The binder covers a patch of strands, loops and neighbouring helices on a NERD domain-containing protein from Paenibacillaceae, where aromatic and aliphatic side chains lie among charged ones. Every structure and binding effect described here is computed, not measured.

Target sequence: MDVNEKIVYAWLASKNYFIIDGIDYGQFHSDIDILAVNIKTKEILDCEVKIRTGSTKISGGENKQNGFLHFVNQLNALDRNDKIEDIVGGSHGYHIKKIFITTYSLLGKPINRSKWISKFTQENIEVRFIEDIVQELEQHALSLPLSKNEVVQILRLQSIKNKLK

Starting binder, an 86-residue minibinder: GEKLSEEEEATVKLLGNLFKYAVRKYPSVSDPDDIDFDSSDSSFRDFLKVQMKTLSDSELEALAARSNSPLGRLALEELEKRRARQ

Each trial makes replacements in the binder and is compared with the parent, the best design up to that point.

What does changing glutamine 51 to histidine, in helix 2, do?

Prediction: The modelled interaction is essentially unchanged, and the parent stays. Gln51 only grazes the target's Asn16 and Ile39. Histidine settles against Ile39, but binder Thr11 loses its hydrogen bond to target Lys42, perhaps cancelling any gain.

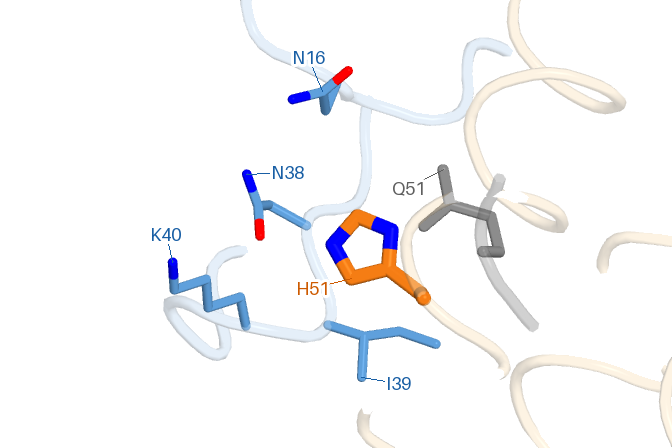
Glutamine 51 to histidine near target Asn16 and Ile39, with the old side chain gray, the new one orange and target residues blue. The close-ups each come from a single predicted structure, whose polar contacts are dashed; the text follows the consensus of the predictions, so the two can differ.

What about leucine 15 to asparagine, phenylalanine 47 to leucine and leucine 55 to valine?

Prediction: The variant underperforms badly in silico and is dropped. In the parent, Leu15 in helix 1 rests on target Ile39, Phe47 in helix 2 on target Tyr17 and Phe18, and Leu55 in a loop brushes Ile39. The variant cannot be placed reliably. Lost hydrophobic cover is a plausible cause, though no one replacement can be blamed.

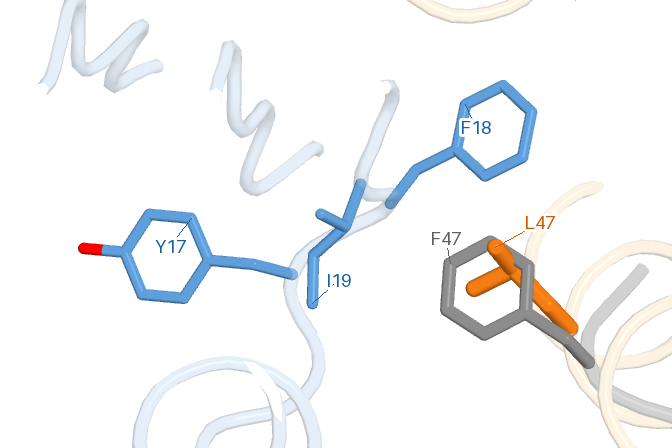
Phenylalanine 47 to leucine near target Tyr17 and Phe18, with the variant laid onto the parent's pose.

How does the binder respond to changing leucine 14 to threonine, in helix 1?

Prediction: Predicted affinity is higher, and this becomes the parent. Leucine touches target Val37, Val88 and Tyr94, whereas threonine keeps only Tyr94. The binder shifts, bringing its Leu15 onto target Phe18 and breaking Thr11's hydrogen bonds. The contacts alone do not explain the gain; a smaller side chain may let the helix sit better.

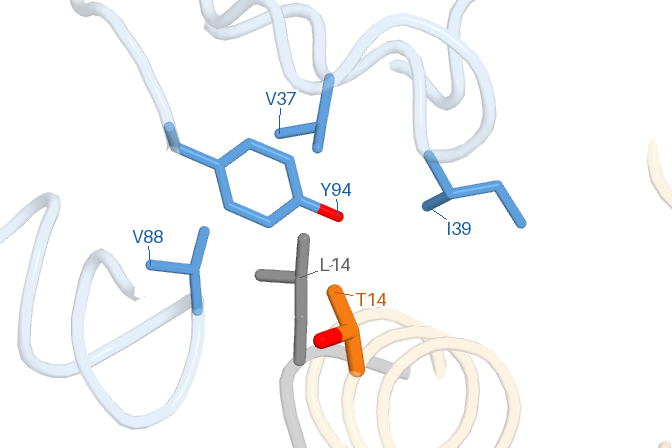
Leucine 14 to threonine beside target Val37, Val88 and Tyr94.

What follows from alanine 10 to glutamine, threonine 11 to aspartate and phenylalanine 47 to glutamine?

Prediction: The modelled interaction gets stronger, and all three are carried forward. In helix 1, Gln10 hydrogen-bonds to the backbone of target Gly90, where alanine had no lasting contact. Asp11 keeps threonine's contact with target Ile39 and adds a salt bridge to Lys42. Gln47 gives up target Tyr17, stays against Phe18, and hydrogen-bonds to Tyr9 and the Ile19 backbone.

As the pose shifts, binder Glu7 also pairs with target Lys42, and binder Lys13 bonds to the target's Gly89 backbone. Better polar pairing probably helps, but the credit belongs to the set.

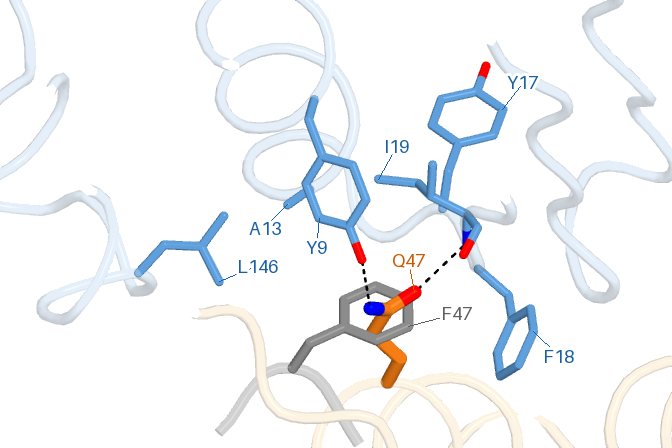
Phenylalanine 47 to glutamine among target Tyr9, Tyr17, Phe18 and Ile19.

Does changing glutamate 6 to proline matter?

Prediction: The variant performs on a par with the parent in silico and is not kept. Neither residue makes lasting contact with the target, and the start of a helix often tolerates proline.

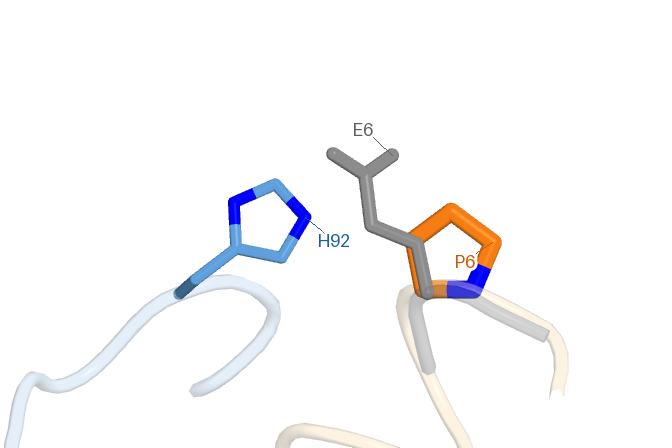
Glutamate 6 to proline near target His92.

What happens with lysine 13 to glutamine, alanine 22 to serine and glutamate 80 to leucine?

Prediction: Predicted affinity holds level, so the parent remains. Gln13 loses lysine's hold on target Gly89, Ser22 skims target Phe18 much as alanine does, and position 80 in helix 4 stays off the interface. New hydrogen bonds from binder Gln10 and Asn17 to the target's His92 and Val88 backbones may offset the losses.

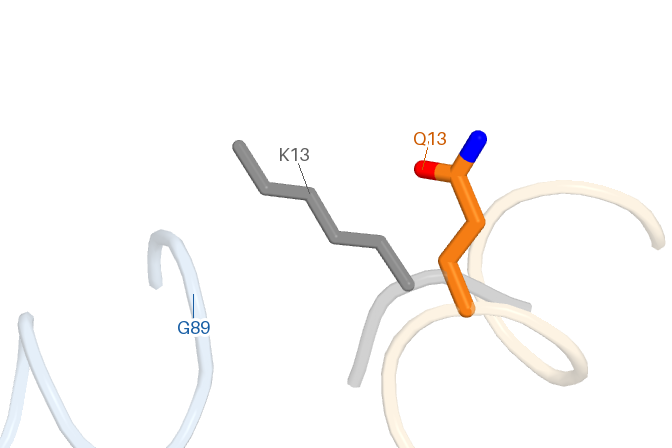
Lysine 13 to glutamine beside target Gly89.

How does helix 2 take glutamine 47 to tryptophan, glutamine 51 to methionine and threonine 54 to aspartate?

Prediction: The modelled interaction gets much weaker, and the set is discarded. Trp47 lies against target Tyr17 and Phe18 and bonds to the Tyr17 backbone, but loses the bonds to Tyr9 and Ile19. Met51 touches target Ile39 but cannot reproduce the backbone hydrogen bonds that Gln51 now makes to Asn16 and Ile39. Asp54, like threonine, meets target Lys40. Losing the glutamines' bonds is the likeliest cause.

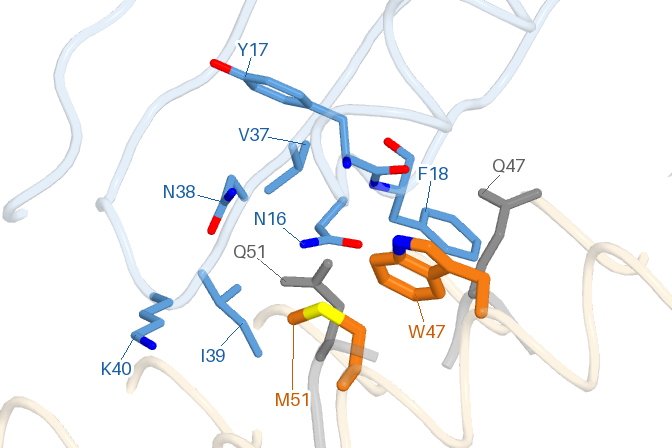
Glutamine 47 to tryptophan and glutamine 51 to methionine near target Asn16, Tyr17, Phe18 and Ile39.

What comes of leucine 15 to phenylalanine, serine 42 to phenylalanine and leucine 48 to valine?

Prediction: This variant underperforms in silico and is set aside. Phe15 adds target Phe18 to leucine's Ile39 contact, and Phe42 in helix 2 reaches target Tyr9, which serine does not. The shorter Val48, however, nearly lets go of Phe18. The binder moves, breaking the polar links of its Glu7, Gln10 and Lys13, which may cost more than the rings contribute.

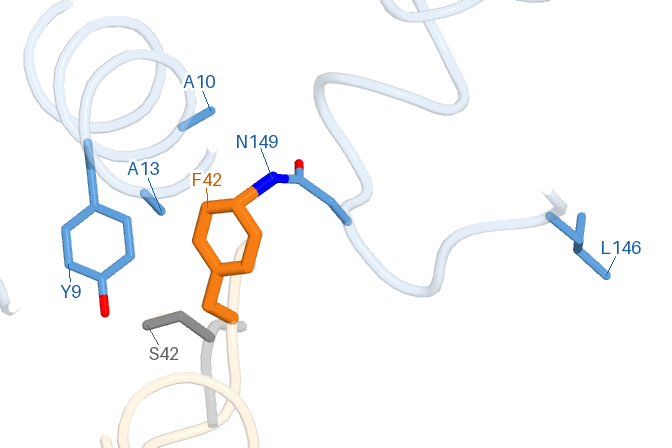
Serine 42 to phenylalanine near target Tyr9.

And aspartate 11 to glutamate, tyrosine 21 to phenylalanine and valine 50 to proline?

Prediction: Predicted affinity barely moves, and the parent is retained. The longer Glu11 pairs with target Lys40 instead of Lys42 as the pose shifts. Phe21 in helix 1 keeps tyrosine's contacts with target Ile20, Ile23 and Ile87 and adds Lys83, suggesting that the ring matters more than the hydroxyl. Pro50 in helix 2 loosens valine's contact with target Asn16.

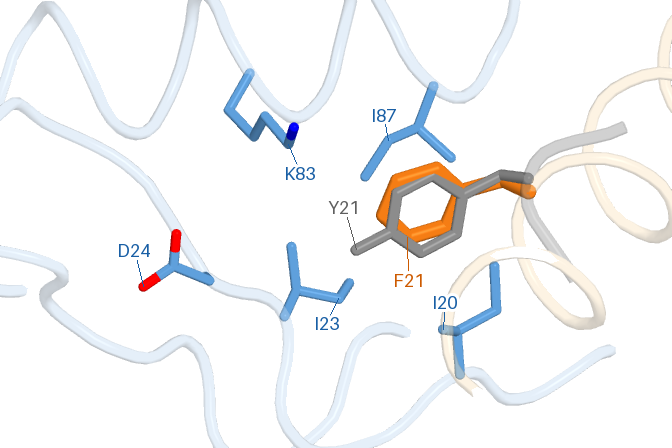
Tyrosine 21 to phenylalanine among target Ile20, Ile23, Lys83 and Ile87.

What is the effect of glutamate 7 to lysine, leucine 18 to alanine and aspartate 41 to leucine?

Prediction: The modelled interaction stays about as strong, and none is adopted. In helix 1, Lys7 swaps a salt bridge for a like charge beside target Lys42, while Ala18 keeps target Phe18 but no longer reaches Val37. Loop position 41 loses a faint contact with target Lys148. Binder Gln10 and Asp11 gain contacts with target Tyr94, possibly compensating.

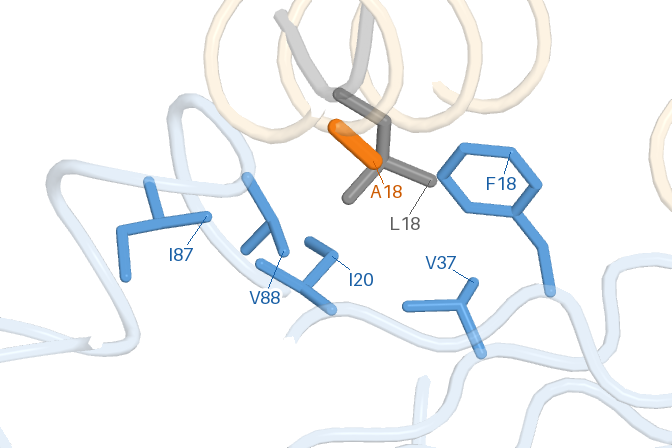
Leucine 18 to alanine near target Phe18 and Val37.

How do leucine 15 to aspartate, lysine 25 to arginine and serine 40 to threonine play out?

Prediction: Predicted affinity is far lower, and the parent stands. There, Leu15 covers target Ile39, Lys25 in helix 1 bonds to the target's Asp21 and Gly22 backbones, and Ser40 in a loop touches target Tyr9. The variant has no dependable pose. The other replacements are conservative, so suspicion falls on the charge at position 15.

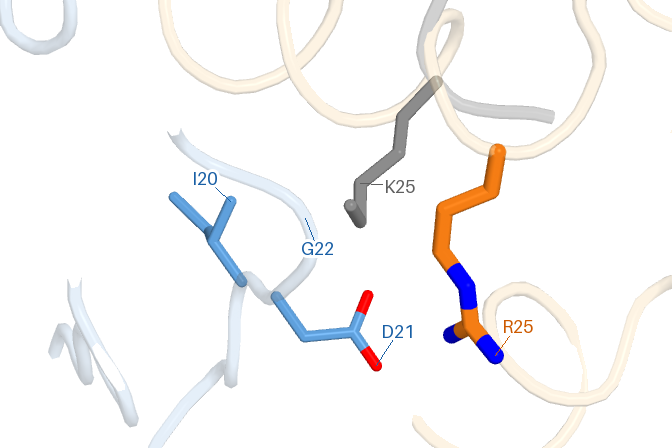
Lysine 25 to arginine near target Asp21 and Gly22.

What does leucine 15 to arginine do by itself?

Prediction: It underperforms severely in silico and is rejected. With arginine replacing the leucine against target Ile39, no convincing complex forms in the model. Together with the asparagine and aspartate variants, this suggests that the site needs a nonpolar side chain.

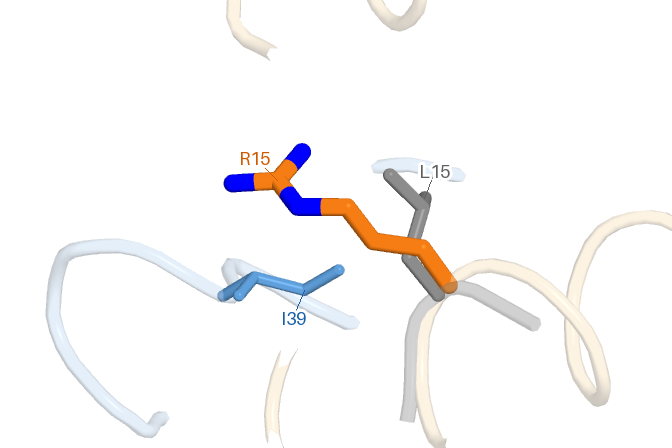
Leucine 15 to arginine beside target Ile39.

What results from leucine 18 to phenylalanine, serine 39 to methionine and glutamine 51 to leucine?

Prediction: The modelled interaction gets far weaker, so the parent is unchanged. The variant's position is too uncertain to read contacts from. A ring may crowd the space Leu18 fills against target Phe18 and Val37, and Leu51 cannot make glutamine's hydrogen bonds. Ser39, in a binder loop, has no regular target contact to lose.

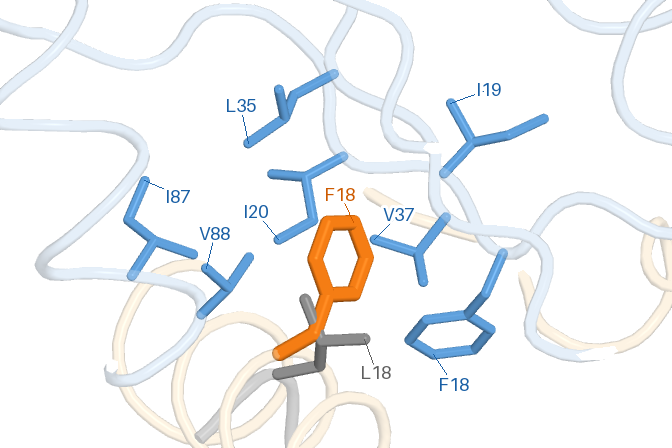
Leucine 18 to phenylalanine among target Phe18, Ile20, Val37 and Val88.

What if the only replacement is isoleucine 35 to phenylalanine, in a loop?

Prediction: The variant outperforms the parent in silico and takes its place. Neither side chain steadily touches the target, so contacts offer no explanation. An effect on the binder's own fold is possible.

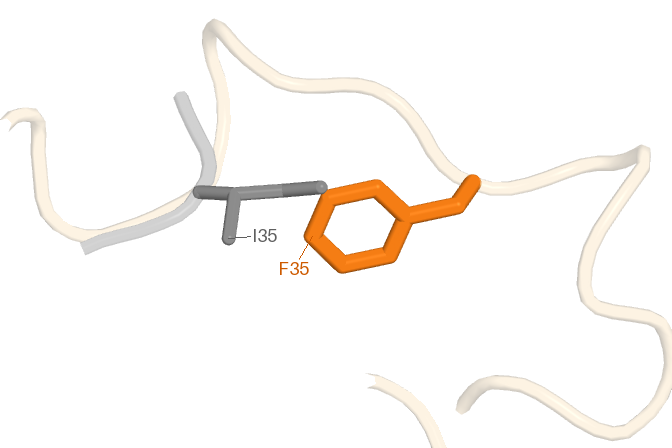
Isoleucine 35 to phenylalanine, with the old binder laid onto the new pose and no target residue near enough to draw.

Where do glutamate 6 to arginine, valine 50 to isoleucine and threonine 54 to tyrosine lead?

Prediction: Predicted affinity is higher, and the set enters the parent. Arg6 reaches target His92, which glutamate does not hold, and Ile50 keeps valine's contact with target Asn16. Tyr54 stays against target Lys40 and is long enough to hydrogen-bond to Asn16. Binder Gln10 also engages more of the target loop around Gly90.

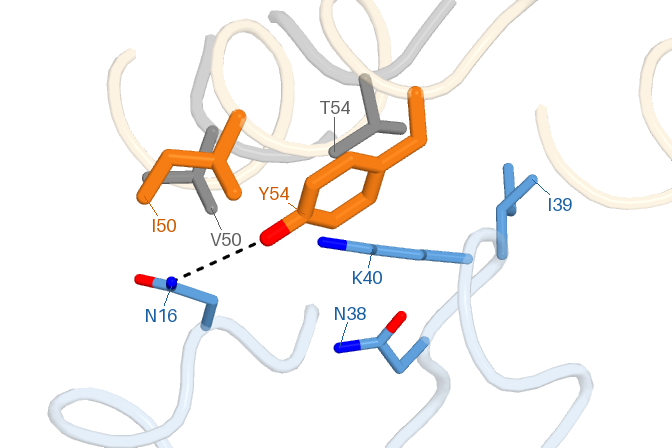
Threonine 54 to tyrosine and valine 50 to isoleucine near target Asn16 and Lys40.

What happens on returning arginine 6 to glutamate?

Prediction: The variant ties with the parent in silico, and arginine stays. Contact with target His92 fades at little cost, suggesting that the preceding gain comes mainly from Ile50, Tyr54 or both.

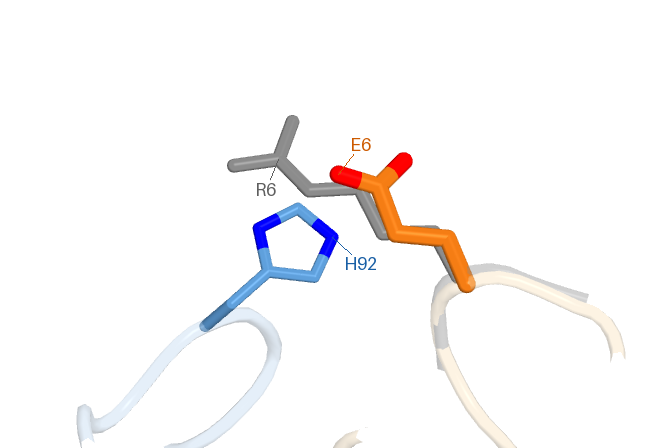
Arginine 6 to glutamate near target His92.

The best design overall carries Arg6, Gln10, Asp11, Thr14, Phe35, Gln47, Ile50 and Tyr54. It far outperforms the starting binder in silico, with a confidently modelled interface.

Final sequence: GEKLSREEEQDVKTLGNLFKYAVRKYPSVSDPDDFDFDSSDSSFRDQLKIQMKYLSDSELEALAARSNSPLGRLALEELEKRRARQ

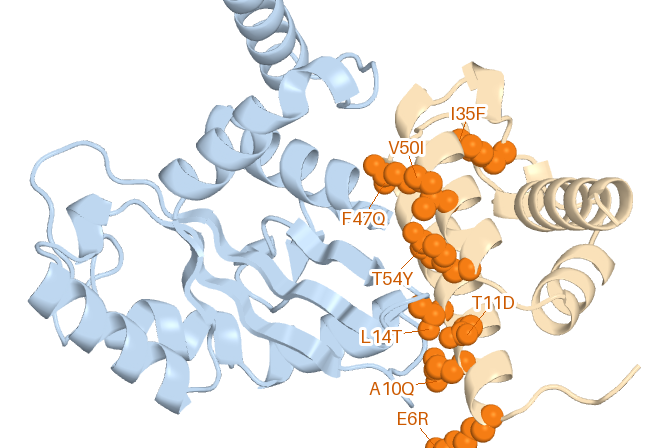
The final complex, with the target pale blue, the binder pale orange and side chains that differ from the start as orange spheres.

For this target, the predictions favor a hydrophobic centre ringed by polar contacts. Binder Leu15 covers target Ile39, binder Leu18, Phe44 and Leu48 gather around target Phe18, and an aromatic ring at binder position 21 meets target Ile20, Ile23 and Ile87. Threonine is preferred to leucine at binder position 14.

Around that centre, they favor glutamines at 10, 47 and 51 that bond to the target's backbone, an acid at 11 facing a target lysine, and Ile50 with Tyr54 beside target Asn16. Phe35 helps for reasons unclear, while position 6 is permissive. The clearest thing to avoid is a charged or polar residue at 15. Hydrophobic replacements for Gln47 or Gln51 and a bulky ring at 18 also look risky, though each appears only alongside other replacements.